Redesigning a minibinder against an SMI1-KNR4 protein

The starting design was a 65-residue minibinder that set a helix and two strands against its target, an SMI1-KNR4 cell-wall protein from Micromonosporaceae, or possibly one domain of it.

Target sequence: MSAHEDAEEFIRLVRANSQIANIAGGCDEDLIARAEAQLGLSLPLTYREFLRQLGECDIAGEEFYGVWARDDDRNVLFGAVRMTLEARRTSAMPAALVVFMSDGMGGLYAMDTAASDEEGEAPVVLWEPGGSIPGSILERAADSFGGFALKRTKRALAALQ

Starting design: MPKSAAEFVENARRKAERKGFELSEETLDEVAEKYLYYAEYGPVFPRIDKYGNVDFIVFRRERER

Structure prediction before any mutation:
């Protein structure tokens, strides 16, 4: 399945299981553009679609950082933007990486936009603060956000049954 | 999936922080007590609503059969 098809199925599964999900609500184009401006990069296409459709979410205990702005101050961005900028500042994480999920043990799953393919997708890699070194080869967890999100969601749903 | 009150509380705190909310120590103590209560029914994970309140999502295995 393509990354696009994986992302569509991921989104469908989140909505179909709303009783064990939290959905923030889709981002408009201005919010996505502001996130890209603050990060200094273009986001992978399936991650943009996730932002557009869901904004951010958790499902069955799996939290996918999106882009969140509070109603009382929409100029301050939280979620993936905050986590990414924090990781850049505190762990020397390369600027091309965008954090979207914790591995639960201090590691950070990130999209590596420096390795984007011709389809506008970036591989998902693991950045380990205190262990990973800029320029080193990082563990590749998936070929795209869409593929990663679908696989993790299916696994999480199966583990609850 | 949190397996202890301490792990659940930390997950809730970090989730709230990612949404721009700072939970007080009093709130975290209450969350820990509620976790212990709900965990008897099945796996529990935190949800932070749009106001910063901690909700408990309880996956009750008996209901899923």
């Amino acid at each position: 399945m393509s990354a696009h098809e994986d992302a569509e199925e991921f989104i469908r599964l989140v909505r179909a299981n709303s009783q064990i999900a939290n959905i923030a609500g889709g981002c408009d184009e201005d919010l996505i553009a502001r996130a890209e401006a603050q990060l200094g990069l273009s986001l992978p296409l399936t991650y943009r679609e996730f932002l557009r459709q869901l904004g951010e979410c958790d499902i069955a205990g799996e939290e996918f950082y999106g882009v969140w702005a509070r109603d009382d101050d929409r100029n301050v961005l939280f979620g993936a933007v905050r986590m990414t900028l924090e990781a850049r500042r505190t762990s020397a994480m390369p600027a091309a990486l965008v954090v979207f999920m914790s591995d639960g043990m201090g590691g950070l799953y990130a999209m590596d936009t420096a390795a984007s393919d011709e389809e506008g997708e970036a591989p998902v890699v693991l950045w380990e603060p205190g262990g990973s070194i800029p320029g080193s080869i990082l563990e590749r967890a998936a070929d795209s956000f869409g593929g990663f999100a679908l696989k993790r969601t299916k696994r999480a749903l199966a583990a609850l049954q | 999936m949190p397996k202890s009150a301490a792990e659940f509380v930390e997950n809730a705190r970090r989730k709230a922080e990612r949404k721009g909310f700072e939970l007080s120590e009093e709130t975290l103590d209450e969350v820990a007590e509620k976790y212990l209560y709900y965990a008897e029914y099945g796996p529990v994970f935190p949800r932070i609503d749009k106001y910063g309140n901690v909700d408990f999502i309880v996956f009750r295995r008996e209901r899923e059969r």

On the binder's first helix, Lys15, Arg18 and Lys19 formed salt bridges with an acidic patch comprising the target's Glu56, Asp58 and Glu63. The following loop met target Arg70, while the binder's strands lay against target Ile20, Asn22, Ala60, Gly61 and Leu160. All structures and binding effects described here were computed, not measured. Each new design was made by changing binder residues in the running best, initially the starting design.

1. Arg47 was changed to Leu, Asp55 to Arg and Ile57 to Val, all on the strands. Arg47 had rested on target Asn22 and Ile57 on target Ile20, while Asp55 had no regular partner. Relative to the running best, the predicted interaction was weaker. No reliable binding arrangement emerged. The shorter valine may have covered Ile20 less well, but its effect was not isolated.

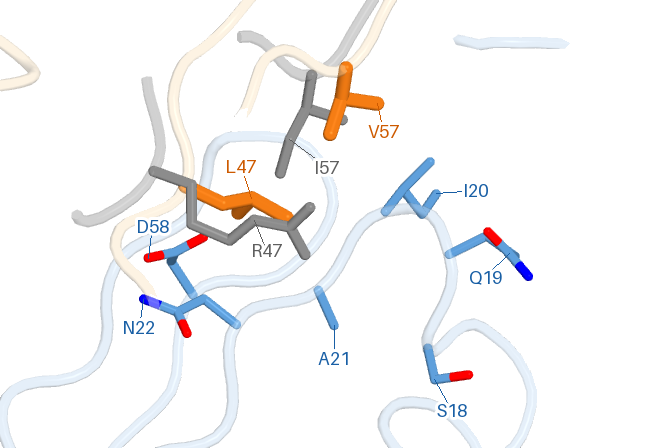
Arg47 to Leu and Ile57 to Val near target Ile20, Asn22 and Asp58, with old side chains gray, new ones orange and target residues blue. Dashes in these pictures mark polar contacts in a single prediction; the text follows the consensus of the predictions, so the two can differ.

2. Arg18 was changed to His, Lys19 to Arg and Gly20 to Phe. Arg18 had paired with target Glu63 and touched Tyr65 and Met83; Lys19 had engaged target Glu56 and Trp68; Gly20, in the loop, had hydrogen-bonded to target Arg70. This variant looked like a worse binder in the prediction. Its placement was uncertain. Histidine, shorter than arginine and usually uncharged, would probably struggle to keep the salt bridge.

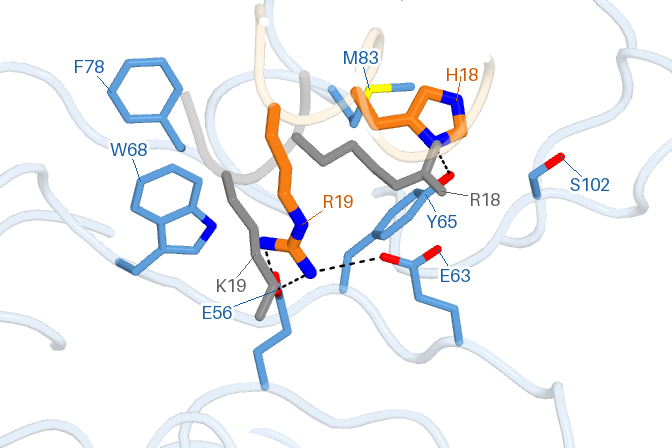
Arg18 to His and Lys19 to Arg near target Glu56, Glu63, Tyr65 and Trp68.

3. Pro43 was changed to Glu, Phe45 to Val and Glu62 to Lys. On the first strand, Pro43 had touched target Leu160, and Phe45 target Ala60 and Gly61; Glu62, in the binder's tail, had no stable contact. Predicted binding was better, and this design became the running best. Glu43 lost contact, Val45 only grazed the target, and binder Lys15 gave up its salt bridge to target Glu63. However, Lys62 hydrogen-bonded to the backbone of target Ala158 and Ala159 and lay against Leu160 and Gln161, while binder Arg60 paired with the Gln161 backbone. A positive charge suits the exposed carbonyls at the end of a helix, so the newly anchored tail may explain the gain.

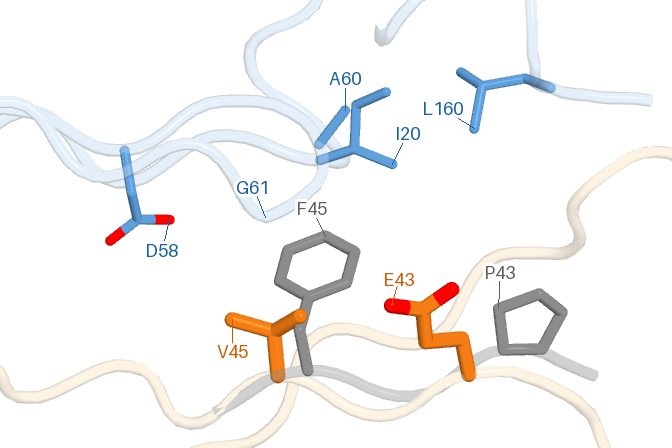
Phe45 to Val and Pro43 to Glu near target Ala60, Gly61 and Leu160.

4. Lys15 was changed to Glu, Lys50 to Arg and Lys62 to Leu. Lys15 had formed a salt bridge with target Asp58, Lys50 had touched target Trp68 from a loop, and Lys62 had held the target's C-terminal end. The computed verdict was strongly unfavorable. The binder could not be placed with confidence. Glutamate would face like charges in the acidic patch, and leucine's side chain cannot hydrogen-bond, so either might have been responsible.

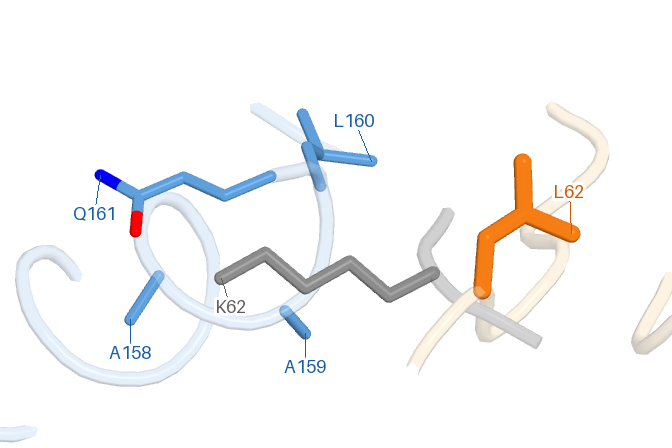
Lys62 to Leu beside target Ala158, Ala159, Leu160 and Gln161.

5. Gly20 was changed to Arg, Phe21 to His and Arg60 to Ile. Gly20 had bonded to target Arg70, Phe21 had lain against target Trp68 and Arg70, and Arg60 had held target Gln161. The modelled interaction became much weaker than that of the running best. No dependable pose was found. As in design 2, a large side chain had replaced glycine, possibly straining the turn out of the helix.

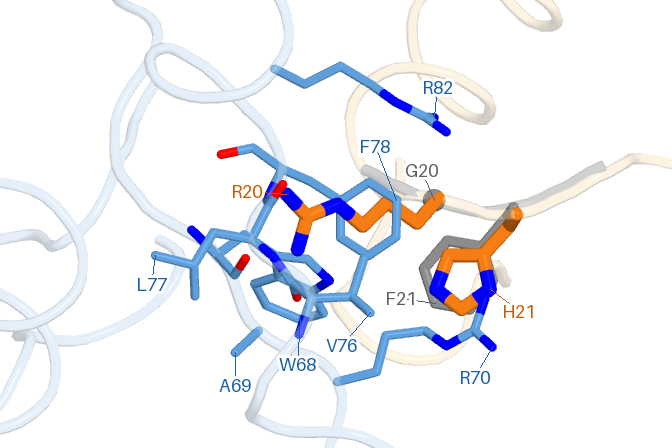
Gly20 to Arg and Phe21 to His, overlaid on the earlier pose, near target Trp68, Arg70 and Phe78.

6. Lys19 was changed to Tyr, Arg60 to Leu and Lys62 to Glu. Lys19 had paired with target Glu56, and the other two had secured the tail to the target's C-terminal end. The variant was predicted to be a far worse binder. Its contacts could not be assigned, but removing positive charge from both helix and tail plausibly loosened separate anchors at once.

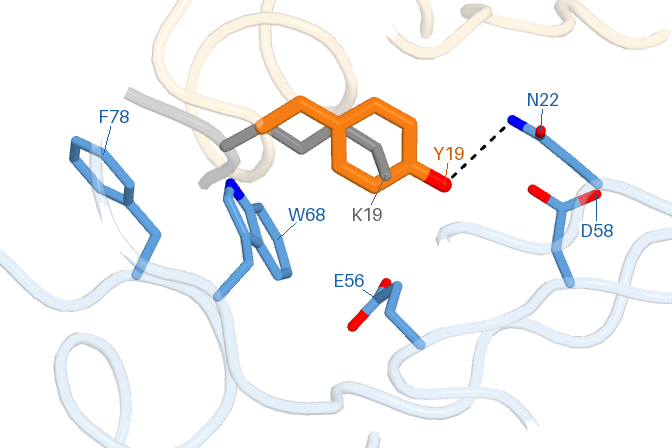
Lys19 to Tyr near target Glu56, Asp58 and Trp68.

7. Lys19 was again changed to Tyr and Lys62 to Glu, now with Val31 to Leu. The lysines had bonded to target Glu56 and Ala158, respectively; Val31, on the second helix, had no lasting target contact. Computed binding was much worse. The pose was again unresolved. Keeping Arg60 had not been enough, which suggested that one or both lysines mattered.

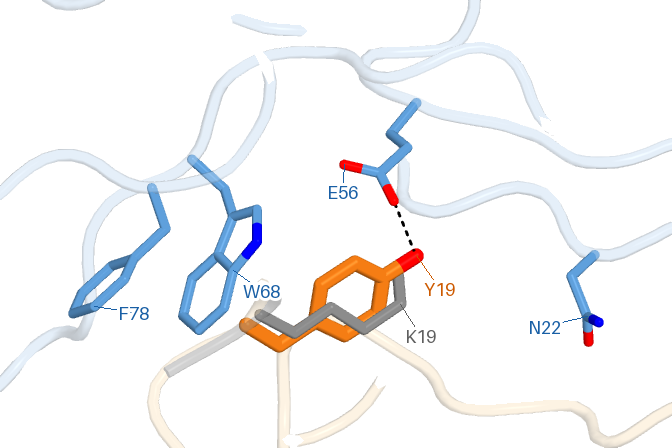
Lys19 to Tyr near target Asn22, Glu56 and Trp68.

8. Met1 was changed to Glu, Tyr38 to Leu and Arg47 to Leu. Of these, only Arg47 touched the target in the running best, at Asn22. The predicted effect was favorable, and all three changes were carried forward. Leu47 retained the Asn22 contact and also met target Asp58, while the other two stayed off the interface. A compact nonpolar side chain may fit here better than flexible arginine, although the credit could not be divided.

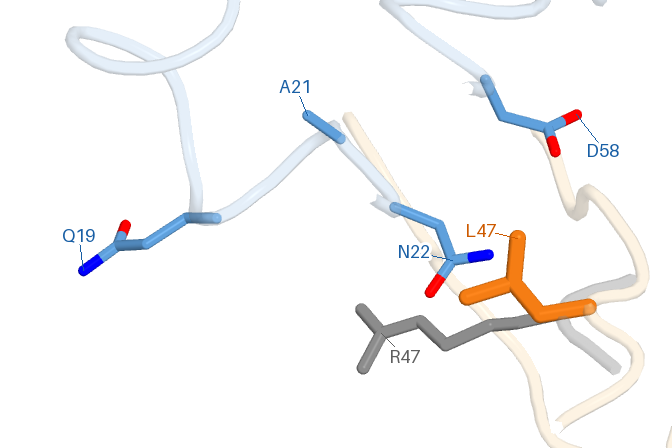
Arg47 to Leu near target Ala21, Asn22 and Asp58.

9. On the second strand, Asp55 was changed to Arg and Phe59 to Leu. Asp55 had lacked a partner, whereas Phe59 had covered target Ile20, Ala60, Gly61 and Leu160. The predicted interaction grew stronger, making this the running best. Arg55 reached the backbone of target Ala21, offering a hydrogen-bond donor that aspartate lacks. Leu59 kept the hydrophobic contacts, binder Val45 settled against target Gly61, and the Ile48 backbone bonded to target Asn22, though the loop at Gly20 and Phe21 released target Arg70. The strands seemed to sit more snugly. Leu47 and Arg55 had both appeared in design 1, so its loss probably reflected Val57 or the different surrounding sequence.

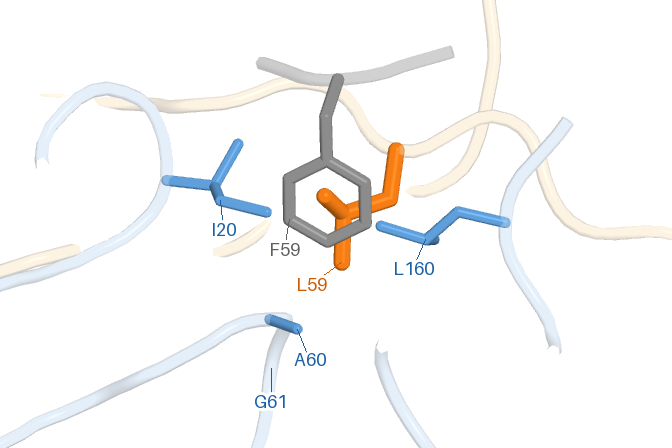
Phe59 to Leu among target Ile20, Ala60, Gly61 and Leu160.

10. Glu17 was changed to Lys and Arg60 to Ile. Glu17, on the first helix, had only brushed target Phe78 and Arg82; Arg60 had hydrogen-bonded to target Gln161 through both backbone and side chain. In the model, this variant looked like a far worse binder. Lys17 found no partner, and Ile60 made only glancing contact with the target's last residues. The lost hydrogen bonds were a likely cause, though Lys17 might also have been repelled by Arg82.

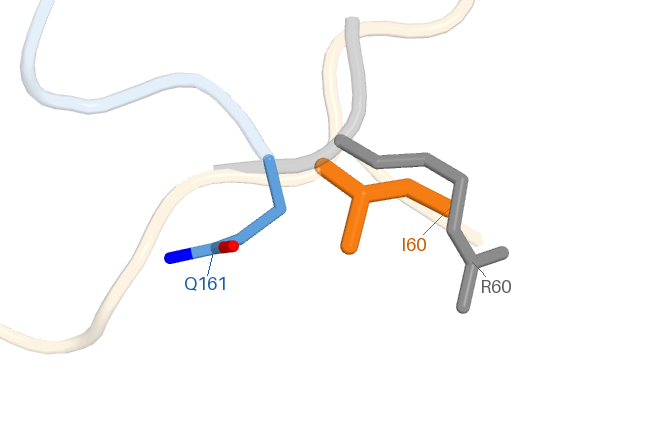
Arg60 to Ile beside target Gln161.

11. Lys3 was changed to Met near the N-terminus, and Asn11 to Gln and Arg14 to Glu on the first helix. None had touched the target consistently. Under these changes, predicted binding was worse. The replacements also made no regular contact, leaving the loss unexplained.

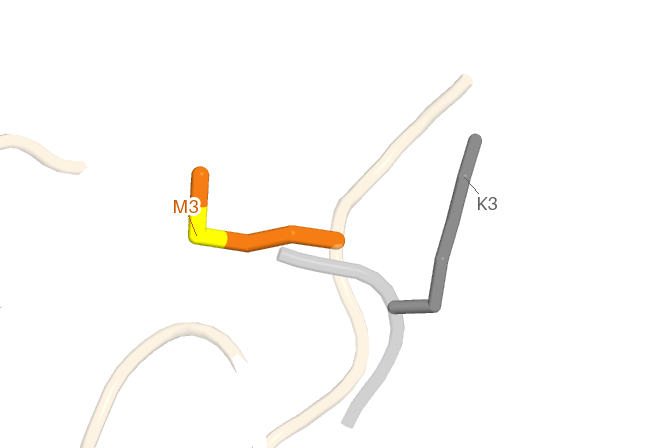
Lys3 to Met, with no target residue close enough to draw.

12. Arg14 was changed to Glu, Tyr37 to Ala on the second helix, and Tyr51 to Lys in the loop between the strands. None had a steady target partner. The computed assessment was favorable, and the design became the running best. The new residues stayed off the interface, so contacts did not explain the gain. Glu14 had now appeared in both a gain and a loss, showing how little a grouped result reveals about one member.

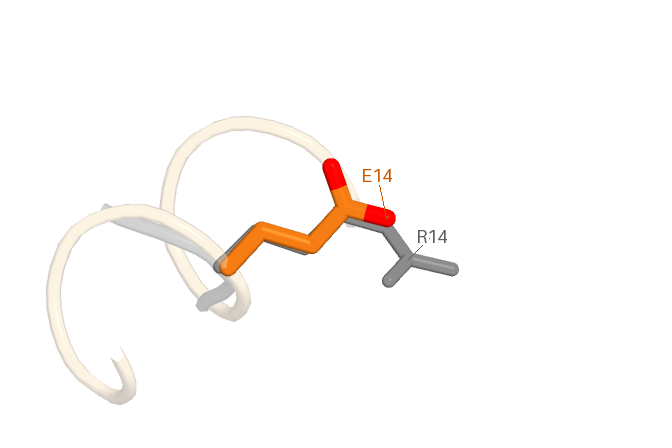
Arg14 to Glu, with no target residue close enough to draw.

13. Lys3 was changed to Met, Lys34 to Gln on the second helix, and Phe56 to Ile on the second strand. All had lacked stable target contacts. The interaction was predicted to be weaker than that of the running best. The replacements found no partners either, although binder Lys19 gained a salt bridge to target Asp58 and Arg55 a bond to the target Gln19 backbone. These additions did not account for the decline.

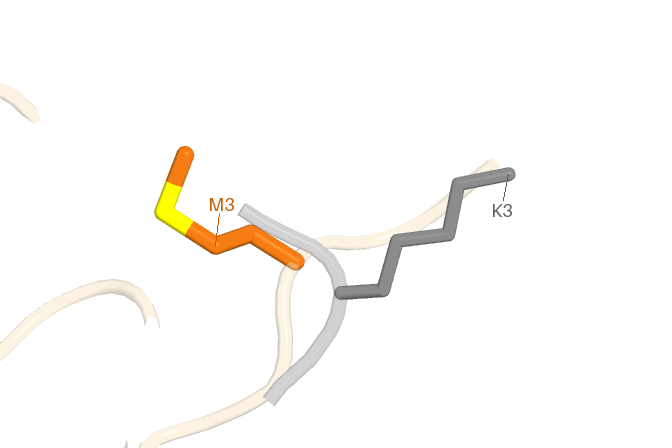
Lys3 to Met, shown without any nearby target residue.

14. Arg18 was changed to Trp, Phe21 to Val and Arg60 to Gln. Arg18 had engaged target Glu63, Tyr65, Gly79 and Met83; Phe21 had rested on target Trp68; Arg60 had paired with target Gln161. The modelled variant appeared to be a worse binder. The pose shifted, placing Trp18 against target Asn22, Ala24, Glu56 and Trp68. Val21 and Gln60 lost contact, as did binder Leu47 with target Asn22 and Arg55 with target Ala21. New contacts, including binder Lys15 with target Glu63, apparently did not compensate. Like histidine earlier, tryptophan probably could not replace arginine's charge and reach.

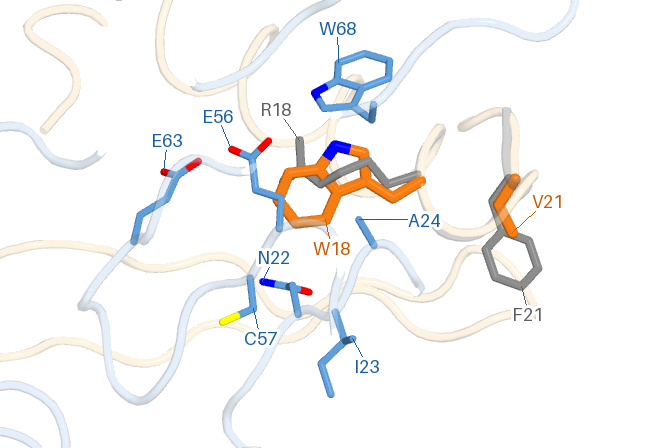
Arg18 to Trp and Phe21 to Val, with the old binder overlaid on the new pose, near target Asn22, Glu56, Glu63 and Trp68.

15. Arg55 was changed to Glu and Lys62 to Leu. They had hydrogen-bonded to the target backbone at Ala21 and Ala158, respectively. Binding was expected to be far worse. The prediction settled on no trustworthy arrangement. Neither new side chain can donate a hydrogen bond to a carbonyl, which probably weakened both attachments.

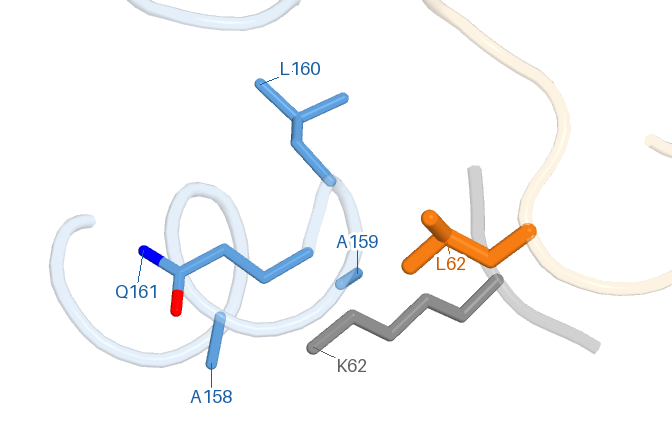
Lys62 to Leu near target Ala158, Ala159, Leu160 and Gln161.

16. Asp49 was changed to Tyr, Lys50 to Val and Arg55 to Leu. Asp49, on the first strand, had skimmed target Trp68; Lys50 had touched Trp68 and bonded to the target Ala24 backbone; Arg55 had bonded to target Ala21. The predicted effect was highly unfavorable. No convincing pose remained. Nonpolar side chains at positions 50 and 55 would likely leave those backbone groups without partners.

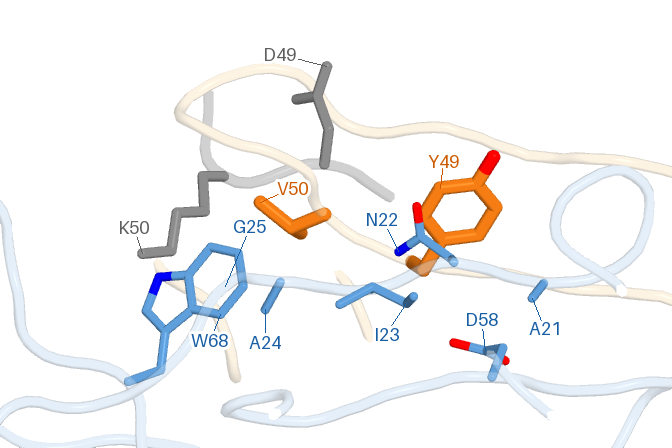
Lys50 to Val and Asp49 to Tyr, overlaid on the earlier pose, near target Asn22, Ala24 and Trp68.

17. Thr27 was changed to Lys and Tyr41 to Gln, both on the second helix and without regular target contacts. The predicted interaction was neither stronger nor weaker, and the running best was retained. Binder Lys19 gained a salt bridge to target Asp58, but both new residues stayed clear of the target, consistent with the neutral result.

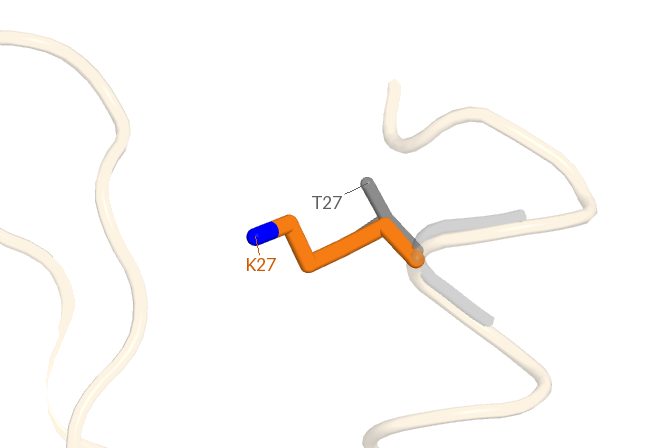
Thr27 to Lys, with no target residue close enough to draw.

18. Ala39, on the second helix, was changed to Arg, and Phe56 to Ile. Neither had made lasting target contact. This variant looked like a worse binder in the calculation. Neither replacement engaged the target, though binder Arg55 gained a bond to the target Gln19 backbone. Ile56 had also appeared in design 13, hinting that phenylalanine supported the binder's own fold, but the contacts could not confirm this.

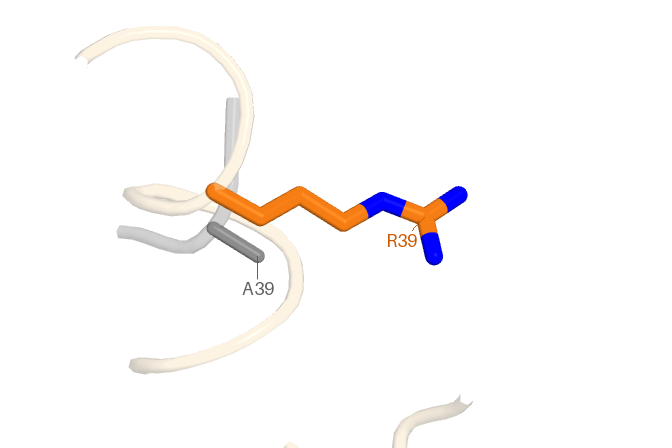
Ala39 to Arg, with no target residue close enough to draw.

Design 12, which accumulated the changes of designs 3, 8 and 9 along with its own, was the best overall. It was predicted to bind far better than the starting design, and its interface was modelled with confidence.

Final design: EPKSAAEFVENAREKAERKGFELSEETLDEVAEKYLALAEYGEVVPLIDKKGNVRFIVLRRKRER

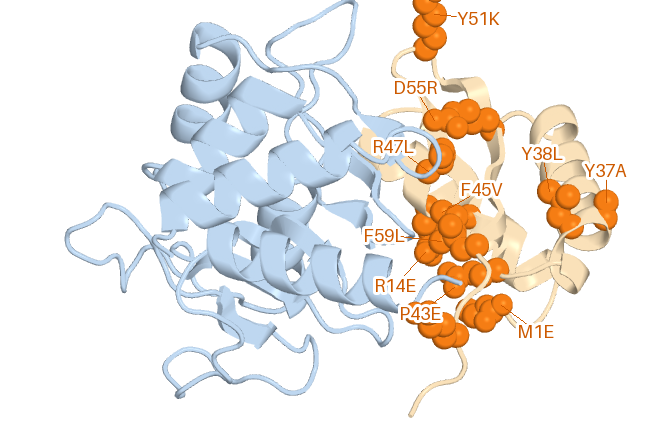
The final complex, with the target pale blue, the binder pale orange and side chains that differ from the start as orange spheres.

The predictions favored long, positively charged side chains on the binder's first helix, with Lys15, Arg18 and Lys19 facing target Asp58, Glu63 and Glu56, respectively, and Phe21 resting nearby on target Trp68. On the strands they favored aliphatic residues: Val45 against target Gly61, Leu47 against target Asn22 and Asp58, and Ile57 and Leu59 over target Ile20, with Leu59 also meeting Ala60 and Leu160. Exposed target backbone was best served by basic hydrogen-bond donors, namely Lys50 at Ala24, Arg55 at Ala21 and Lys62 at Ala158, while Arg60 held the tail against target Gln161.

The predictions argued against acidic or uncharged replacements at these basic positions, bulky residues in place of Gly20, and isoleucine in place of Phe56. Because every design combined several changes, these preferences remained inferences about individual positions.